Mutations in a minibinder against VirK

The target is the VirK protein from Legionellaceae.

Target sequence: MYQPINKLFFYFLASISAPVFASEFAPIEINLDPNKPVILANTNKQIISMLCEVHAVSSAKNSISIQIVSGKGKFNGTTFKQGDYLVWTLTNMQQIPVVADPGTKAQVTDLGTHAVKALCY

Starting binder sequence: SVHLSPEEERYYRELMRLYNSIKSESIKSRAIARILRVFAKEAHRIIGKEGLIKLSEREMMRIFIKNLPEVIEVAKELLEEDEEERRRRGE

Folding the sequences together gives this model.
């Protein structure tokens, strides 16, 4: 039997980084460097609900890709589920509500030329 | 699931071979980011929308398959860079 190619594609992209765990109420700092994908995961048994403020170079638009490896939630009001791919053009100091169910795992990549930081409360 | 022609399957396997041949982790990360830039560019072109775009798994695979030649060229460039870096260090 052969596996659907779309599952191989997601496995390929998801296999390059170790998971990053986040499970606290204090502000969470997420640093995104160009060309360095980051895995973000909700390993808690509870839903994570945060407000993230984005810090980027104000004179340039920056794109972020978010590949949903597992789970479900909301990103800036848009629902997502396993297999979804989000492309987001951010603005400096933008505030983004994020909700992630338990077991949610996403690969996040800064597609710009400058670092991006998100502070999530 | 997405059905691939035999030719598209060969392209996909070539991409996997190239990517897995890259030894530097930093170059592997750059390869993924550049491949994702191809996806982001095409997503914005097709939808014609700024801000947040959501693509289903099927839509994402369609864009990936359509752009396999460009993705393969990216992987080739980065593999060459990886090999050159190793040659410099191996001397």
């Amino acid at each position: 039997m052969y596996q659907p190619i779309n599952k191989l594609f997601f496995y390929f992209l998801a296999s390059i980084s170790a998971p990053v765990f986040a499970s606290e109420f204090a502000p969470i700092e997420i640093n995104l460097d160009p060309n360095k994908p980051v895995i973000l995961a909700n390993t808690n048994k509870q839903i994570i609900s945060m407000l993230c403020e984005v810090h980027a170079v104000s004179s340039a638009k920056n794109s972020i890709s978010i590949q949903i490896v597992s789970g479900k939630g909301k990103f800036n009001g848009t629902t997502f589920k396993q297999g979804d791919y989000l492309v987001w053009t951010l603005t400096n100091m933008q505030q983004i509500p994020v909700v992630a169910d338990p077991g949610t795992k996403a690969q996040v990549t800064d597609l710009g030329t400058h670092a991006v930081k998100a502070l999530c409360y | 699931s997405v059905h691939l022609s035999p030719e598209e399957e060969r392209y996909y396997r070539e991409l996997m071979r190239l990517y897995n041949s890259i030894k530097s982790e930093s170059i592997k990360s750059r390869a993924i980011a550049r491949i994702l830039r191809v996806f982001a560019k095409e997503a914005h072109r097709i939808i014609g929308k700024e801000g947040l775009i959501k693509l289903s798994e099927r839509e994402m695979m369609r864009i990936f398959i359509k752009n396999l030649p460009e993705v393969i060229e990216v992987a080739k460039e980065l593999l060459e860079e990886d090999e050159e870096e190793r040659r410099r260090r191996g001397e």

All structures and outcomes here are computed predictions, and none has been checked by experiment.

Carrying tyrosine 19 to leucine, the binder is predicted to bind like the starting design, which remains the best design so far. In the binder's first helix, Tyr19 rests against the target's Phe12, and leucine keeps that contact. A nonpolar side chain seems sufficient here, without a ring or hydroxyl.

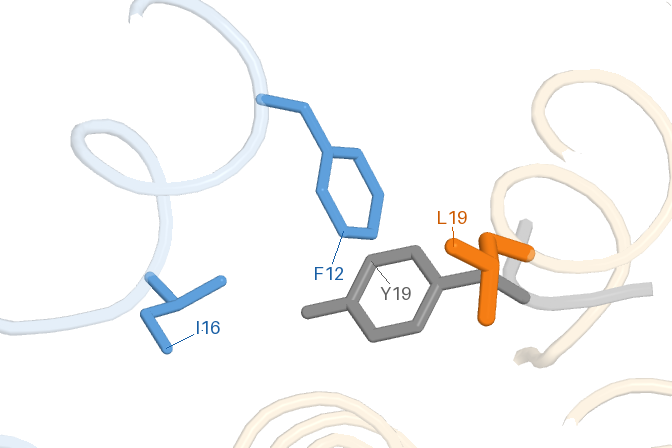
Tyrosine 19 to leucine beside target Phe12 and Ile16, with the old side chain gray, the new one orange and target residues blue. In every panel, a dashed line is a polar contact in that particular model; the discussion ignores those that don't recur across predictions.

Methionine 61 to serine leaves predicted binding neither tighter nor looser, and is not kept. From the third helix, methionine touches target Ile5, Asn6 and Phe9. Serine still touches Asn6 and hydrogen-bonds to the target backbone at Ile5, Asn6, Leu8 and Phe9. These bonds may offset the lost nonpolar bulk, though contacts also shift elsewhere.

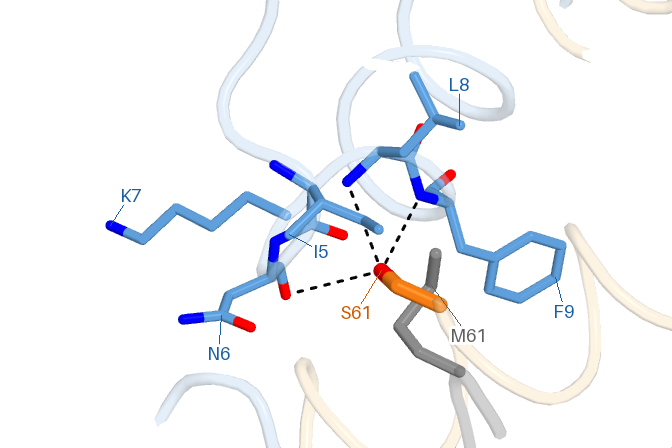
Methionine 61 to serine, with target residues Ile5 through Phe9.

Leucine 4 to proline is predicted to destabilize the complex and is dropped. Leu4, in the binder's opening loop, lies against target Ile5. The mutant cannot be placed reliably on the target, so its contacts are unknown. Proline is shorter and restricts the backbone, and either property could disturb this contact.

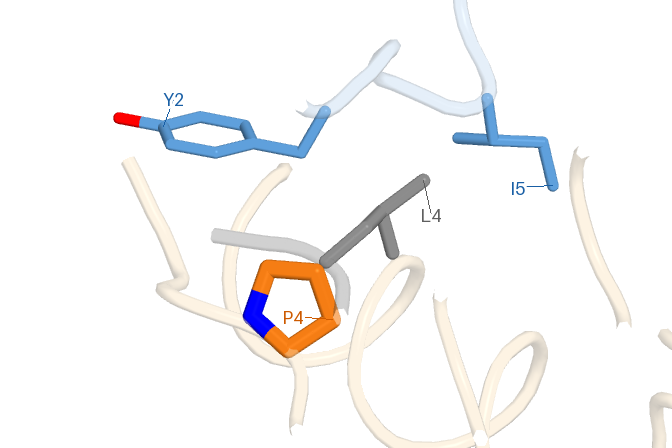
Leucine 4 to proline, near target Tyr2 and Ile5.

With glutamate 57 to glutamine, the binder is expected to rank alongside the starting design, which stays in place. Both residues meet target Asn6, Phe10 and Gly83 from the third helix. The mutant loses a backbone hydrogen bond to Gly83, and binder Met60 leaves target Phe10. Neither these contacts nor the negative charge appears essential.

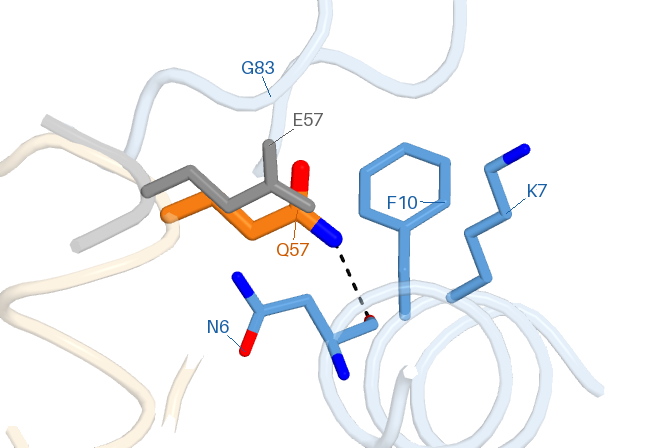
Glutamate 57 to glutamine, with target Asn6, Phe10 and Gly83.

Carrying tyrosine 12 to threonine, the binder is modelled to bind about as well as the starting design, so tyrosine stays. In the first helix, Tyr12 contacts target Ile5 and Leu8 and hydrogen-bonds to the Leu8 backbone. Threonine retains only the Ile5 contact, suggesting that the ring and its hydrogen bond are dispensable.

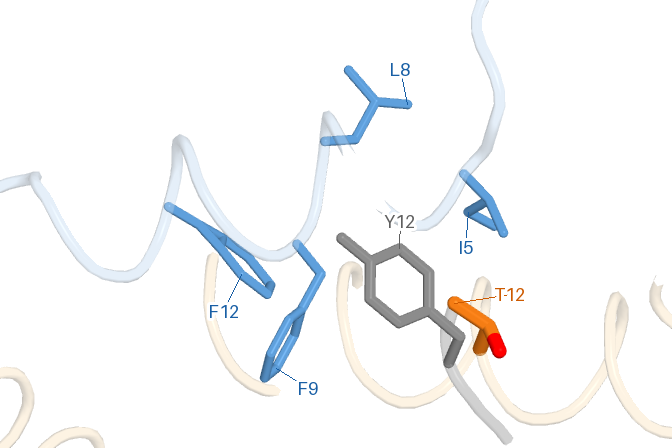
Tyrosine 12 to threonine, facing target Ile5, Leu8, Phe9 and Phe12.

Tyrosine 12 to glutamate makes for a looser predicted binder than the starting design and is set aside. No dependable binding arrangement emerges. Since threonine is tolerated, losing the ring is an unlikely explanation alone. More plausibly, a negative charge is costly beside the target's nonpolar Ile5 and Leu8, which cannot replace the water around a carboxylate.

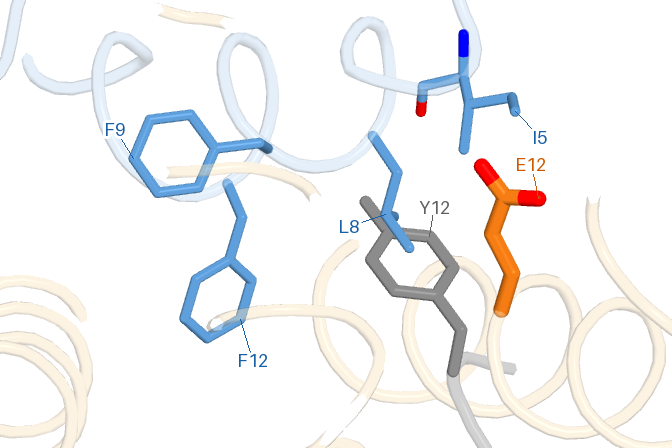
Tyrosine 12 to glutamate, facing target Ile5, Leu8, Phe9 and Phe12.

The computed outcome of isoleucine 32 to asparagine is a less stable complex, and the mutation is not kept. In the second helix, Ile32 sits against target Phe12, Leu13 and Ile16. The mutant's position on the target is uncertain, but a short polar amide is probably a poor partner for these three hydrophobic side chains.

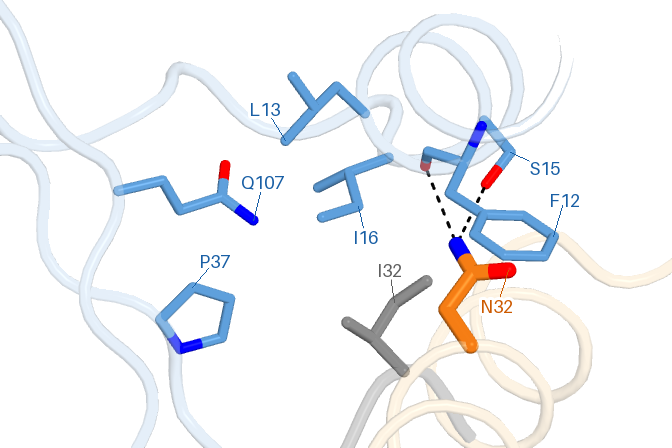
Isoleucine 32 to asparagine, among target Phe12, Leu13, Ile16 and Pro37.

With isoleucine 32 to tyrosine, the binder is predicted to rank above the starting design, and this mutant becomes the best design so far. Tyrosine gives up target Phe12, keeps Leu13 and Ile16, and reaches Ser17 and Pro37. It also hydrogen-bonds to target Gln67 and Gln107. A ring tipped with a hydroxyl seems to suit a nonpolar patch with polar groups at its far end. Elsewhere, binder Leu36 gains target Leu111 and binder Ile53 gains target Val87, while a few other contacts lapse.

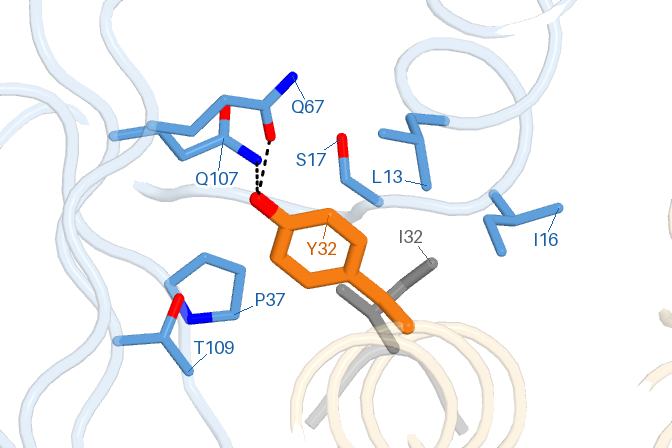
Isoleucine 32 to tyrosine, with target Leu13, Ile16, Pro37, Gln67 and Gln107.

Carrying leucine 36 to valine, the binder is predicted to bind far worse than the best design so far, so leucine stays. From the second helix, Leu36 touches target Tyr85, Thr109 and Leu111, and its backbone hydrogen-bonds to Tyr85. The mutant has no reliable bound structure. Valine may be too short to span these residues, and its branching near the backbone is less favorable in a helix.

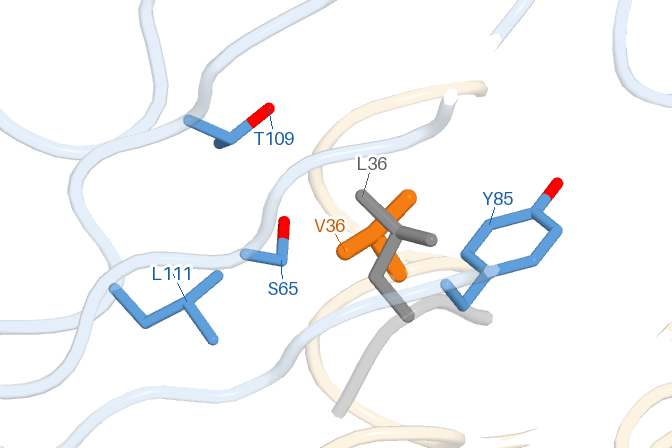
Leucine 36 to valine, beside target Tyr85, Thr109 and Leu111.

Leucine 52 to lysine is expected to make a much looser binder and is rejected. Leu52 lies on the binder's short strand and nestles against target Phe75, Thr78, Leu86 and Trp88. The prediction cannot settle where the mutant sits. Burying a charge in this largely hydrophobic cluster is the likely difficulty.

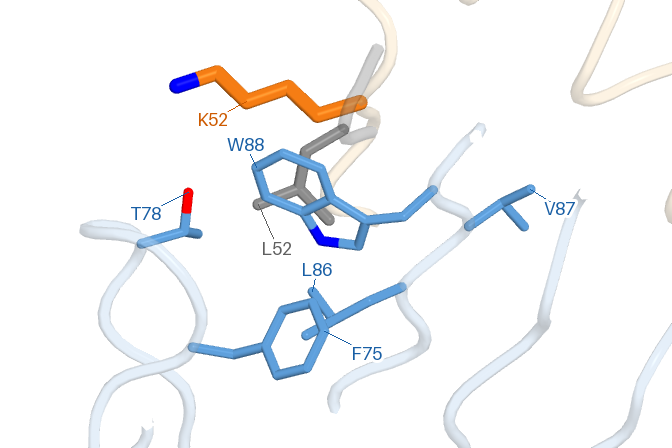
Leucine 52 to lysine, among target Phe75, Thr78, Leu86 and Trp88.

Tyrosine 32 to phenylalanine greatly destabilizes the modelled complex, and tyrosine is retained. The mutation removes only the hydroxyl, the group able to bond with target Gln67 and Gln107, and leaves no trustworthy placement of the binder. This suggests that the ring alone does not account for tyrosine's advantage. It may crowd the two glutamines while offering them no partner.

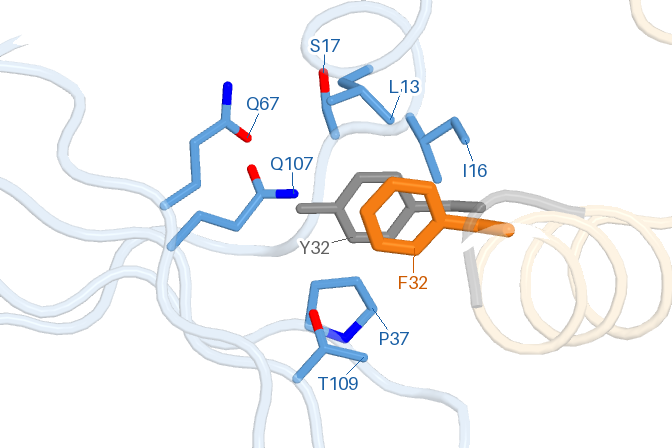
Tyrosine 32 to phenylalanine, with target Leu13, Ile16, Pro37, Gln67 and Gln107.

With isoleucine 53 to alanine, the binder is predicted to rank far below the best design so far, and the mutant is discarded. On the binder's strand, Ile53 pairs backbone to backbone with target Val87 and also leans against it. The mutant's contacts cannot be read with confidence. Alanine could make the same backbone bond, so the loss may reflect its smaller surface and weaker preference for strands.

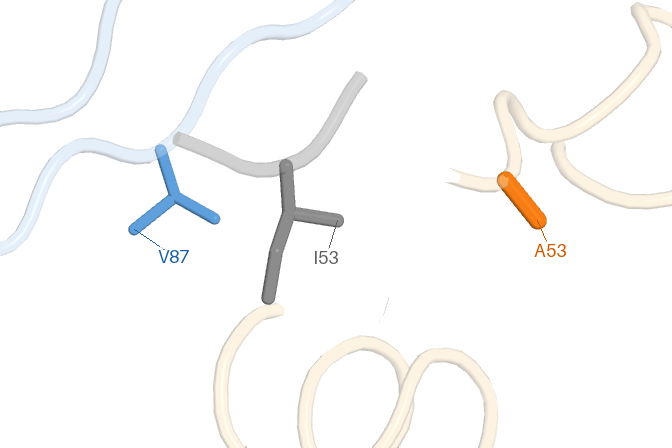
Isoleucine 53 to alanine beside target Val87, with the mutant laid onto the earlier design's pose.

Carrying tyrosine 32 to valine, the binder is computed to bind worse than the best design so far, so tyrosine again stays. Valine only grazes target Gln107, losing both hydrogen bonds and the contacts with target Leu13, Ile16, Ser17 and Pro37. It appears too short for the site. Its penalty is smaller than phenylalanine's, so nonpolar bulk alone does not explain this position.

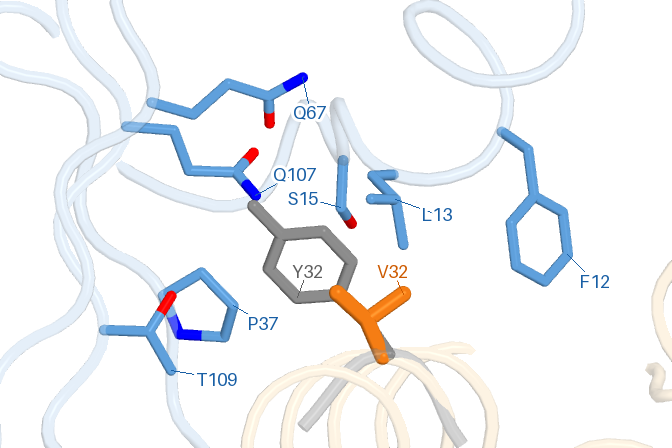
Tyrosine 32 to valine, near target Leu13, Pro37, Gln67 and Gln107.

Phenylalanine 39 to leucine makes a tighter predicted binder, and joins Tyr32 in the best design so far. In the second helix, Phe39 contacts target Phe9 and Tyr85, whereas leucine has no lasting contact with the target. Binder Ala40 gains target Val87, but binder Leu36 loses target Tyr85 and binder Tyr19 loses target Ile16. These changes, mostly losses, do not explain the improvement.

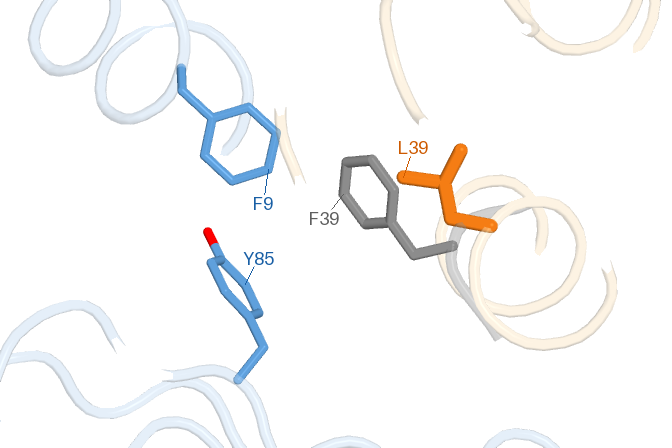
Phenylalanine 39 to leucine, with target Phe9 and Tyr85.

Leucine 52 to phenylalanine leaves the predicted stability of the complex about unchanged and is not adopted. Phenylalanine keeps leucine's contacts with target Phe75, Thr78 and Trp88 and adds Leu86, which leucine no longer touches in this design. Taken with the lysine mutant, this suggests that the site needs a hydrophobic residue but gains little from a larger one.

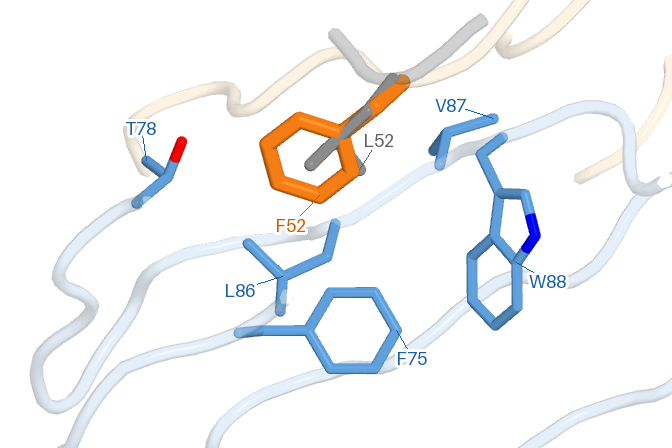
Leucine 52 to phenylalanine, among target Phe75, Thr78, Leu86 and Trp88.

With arginine 34 to glycine, the binder is predicted to rank far above the best design so far, and the mutation is kept. Neither residue at this second-helix position makes a persistent contact with the target. About one turn along, however, binder Arg37 gains a hydrogen bond to target Asn35 and a contact with target Leu111. Removing a long, positively charged neighbor may help Arg37 settle there. That reading is tentative, especially as glycine usually weakens a helix.

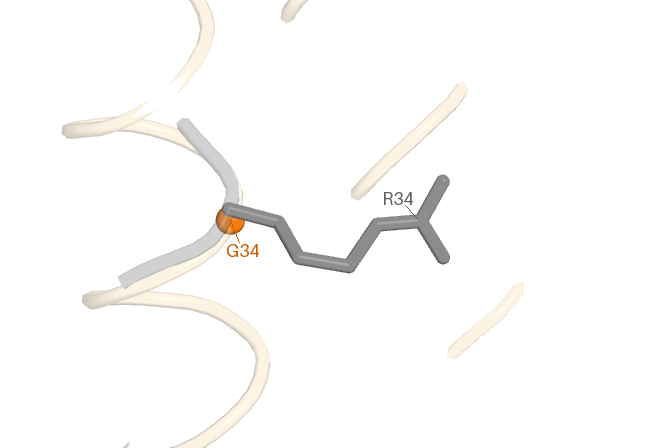
Arginine 34 to glycine, with no target residue close enough to be drawn.

The best design overall combines isoleucine 32 to tyrosine, phenylalanine 39 to leucine and arginine 34 to glycine. It is predicted to bind far better than the starting design, and its interface is modelled with confidence.

Final binder sequence: SVHLSPEEERYYRELMRLYNSIKSESIKSRAYAGILRVLAKEAHRIIGKEGLIKLSEREMMRIFIKNLPEVIEVAKELLEEDEEERRRRGE

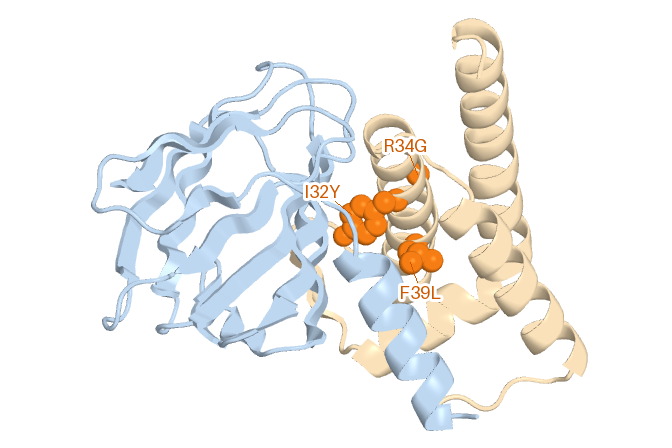
The whole final complex, with the target pale blue, the binder pale orange and the side chains that differ from the start as orange spheres.

Against this target, the predictions favor a second helix with tyrosine at binder position 32, covering target Leu13, Ile16 and Pro37 while bonding to Gln67 and Gln107, and leucine at 36, reaching target Thr109 and Leu111. They also prefer glycine to arginine at 34 and leucine to phenylalanine at 39, apparently for indirect reasons. On the binder's strand, which pairs with the target backbone at Tyr85 and Val87, they favor leucine or phenylalanine at 52 and isoleucine at 53.

The binder positions facing the target's helix are more forgiving: 12, 19, 57 and 61 each accept a replacement, though none gains from it. The predictions argue against glutamate at 12 and lysine at 52, both charges beside nonpolar target surfaces, as well as proline at 4, shorter side chains at 36 and 53, and residues at 32 that lack tyrosine's combination of reach and a hydrogen-bonding tip.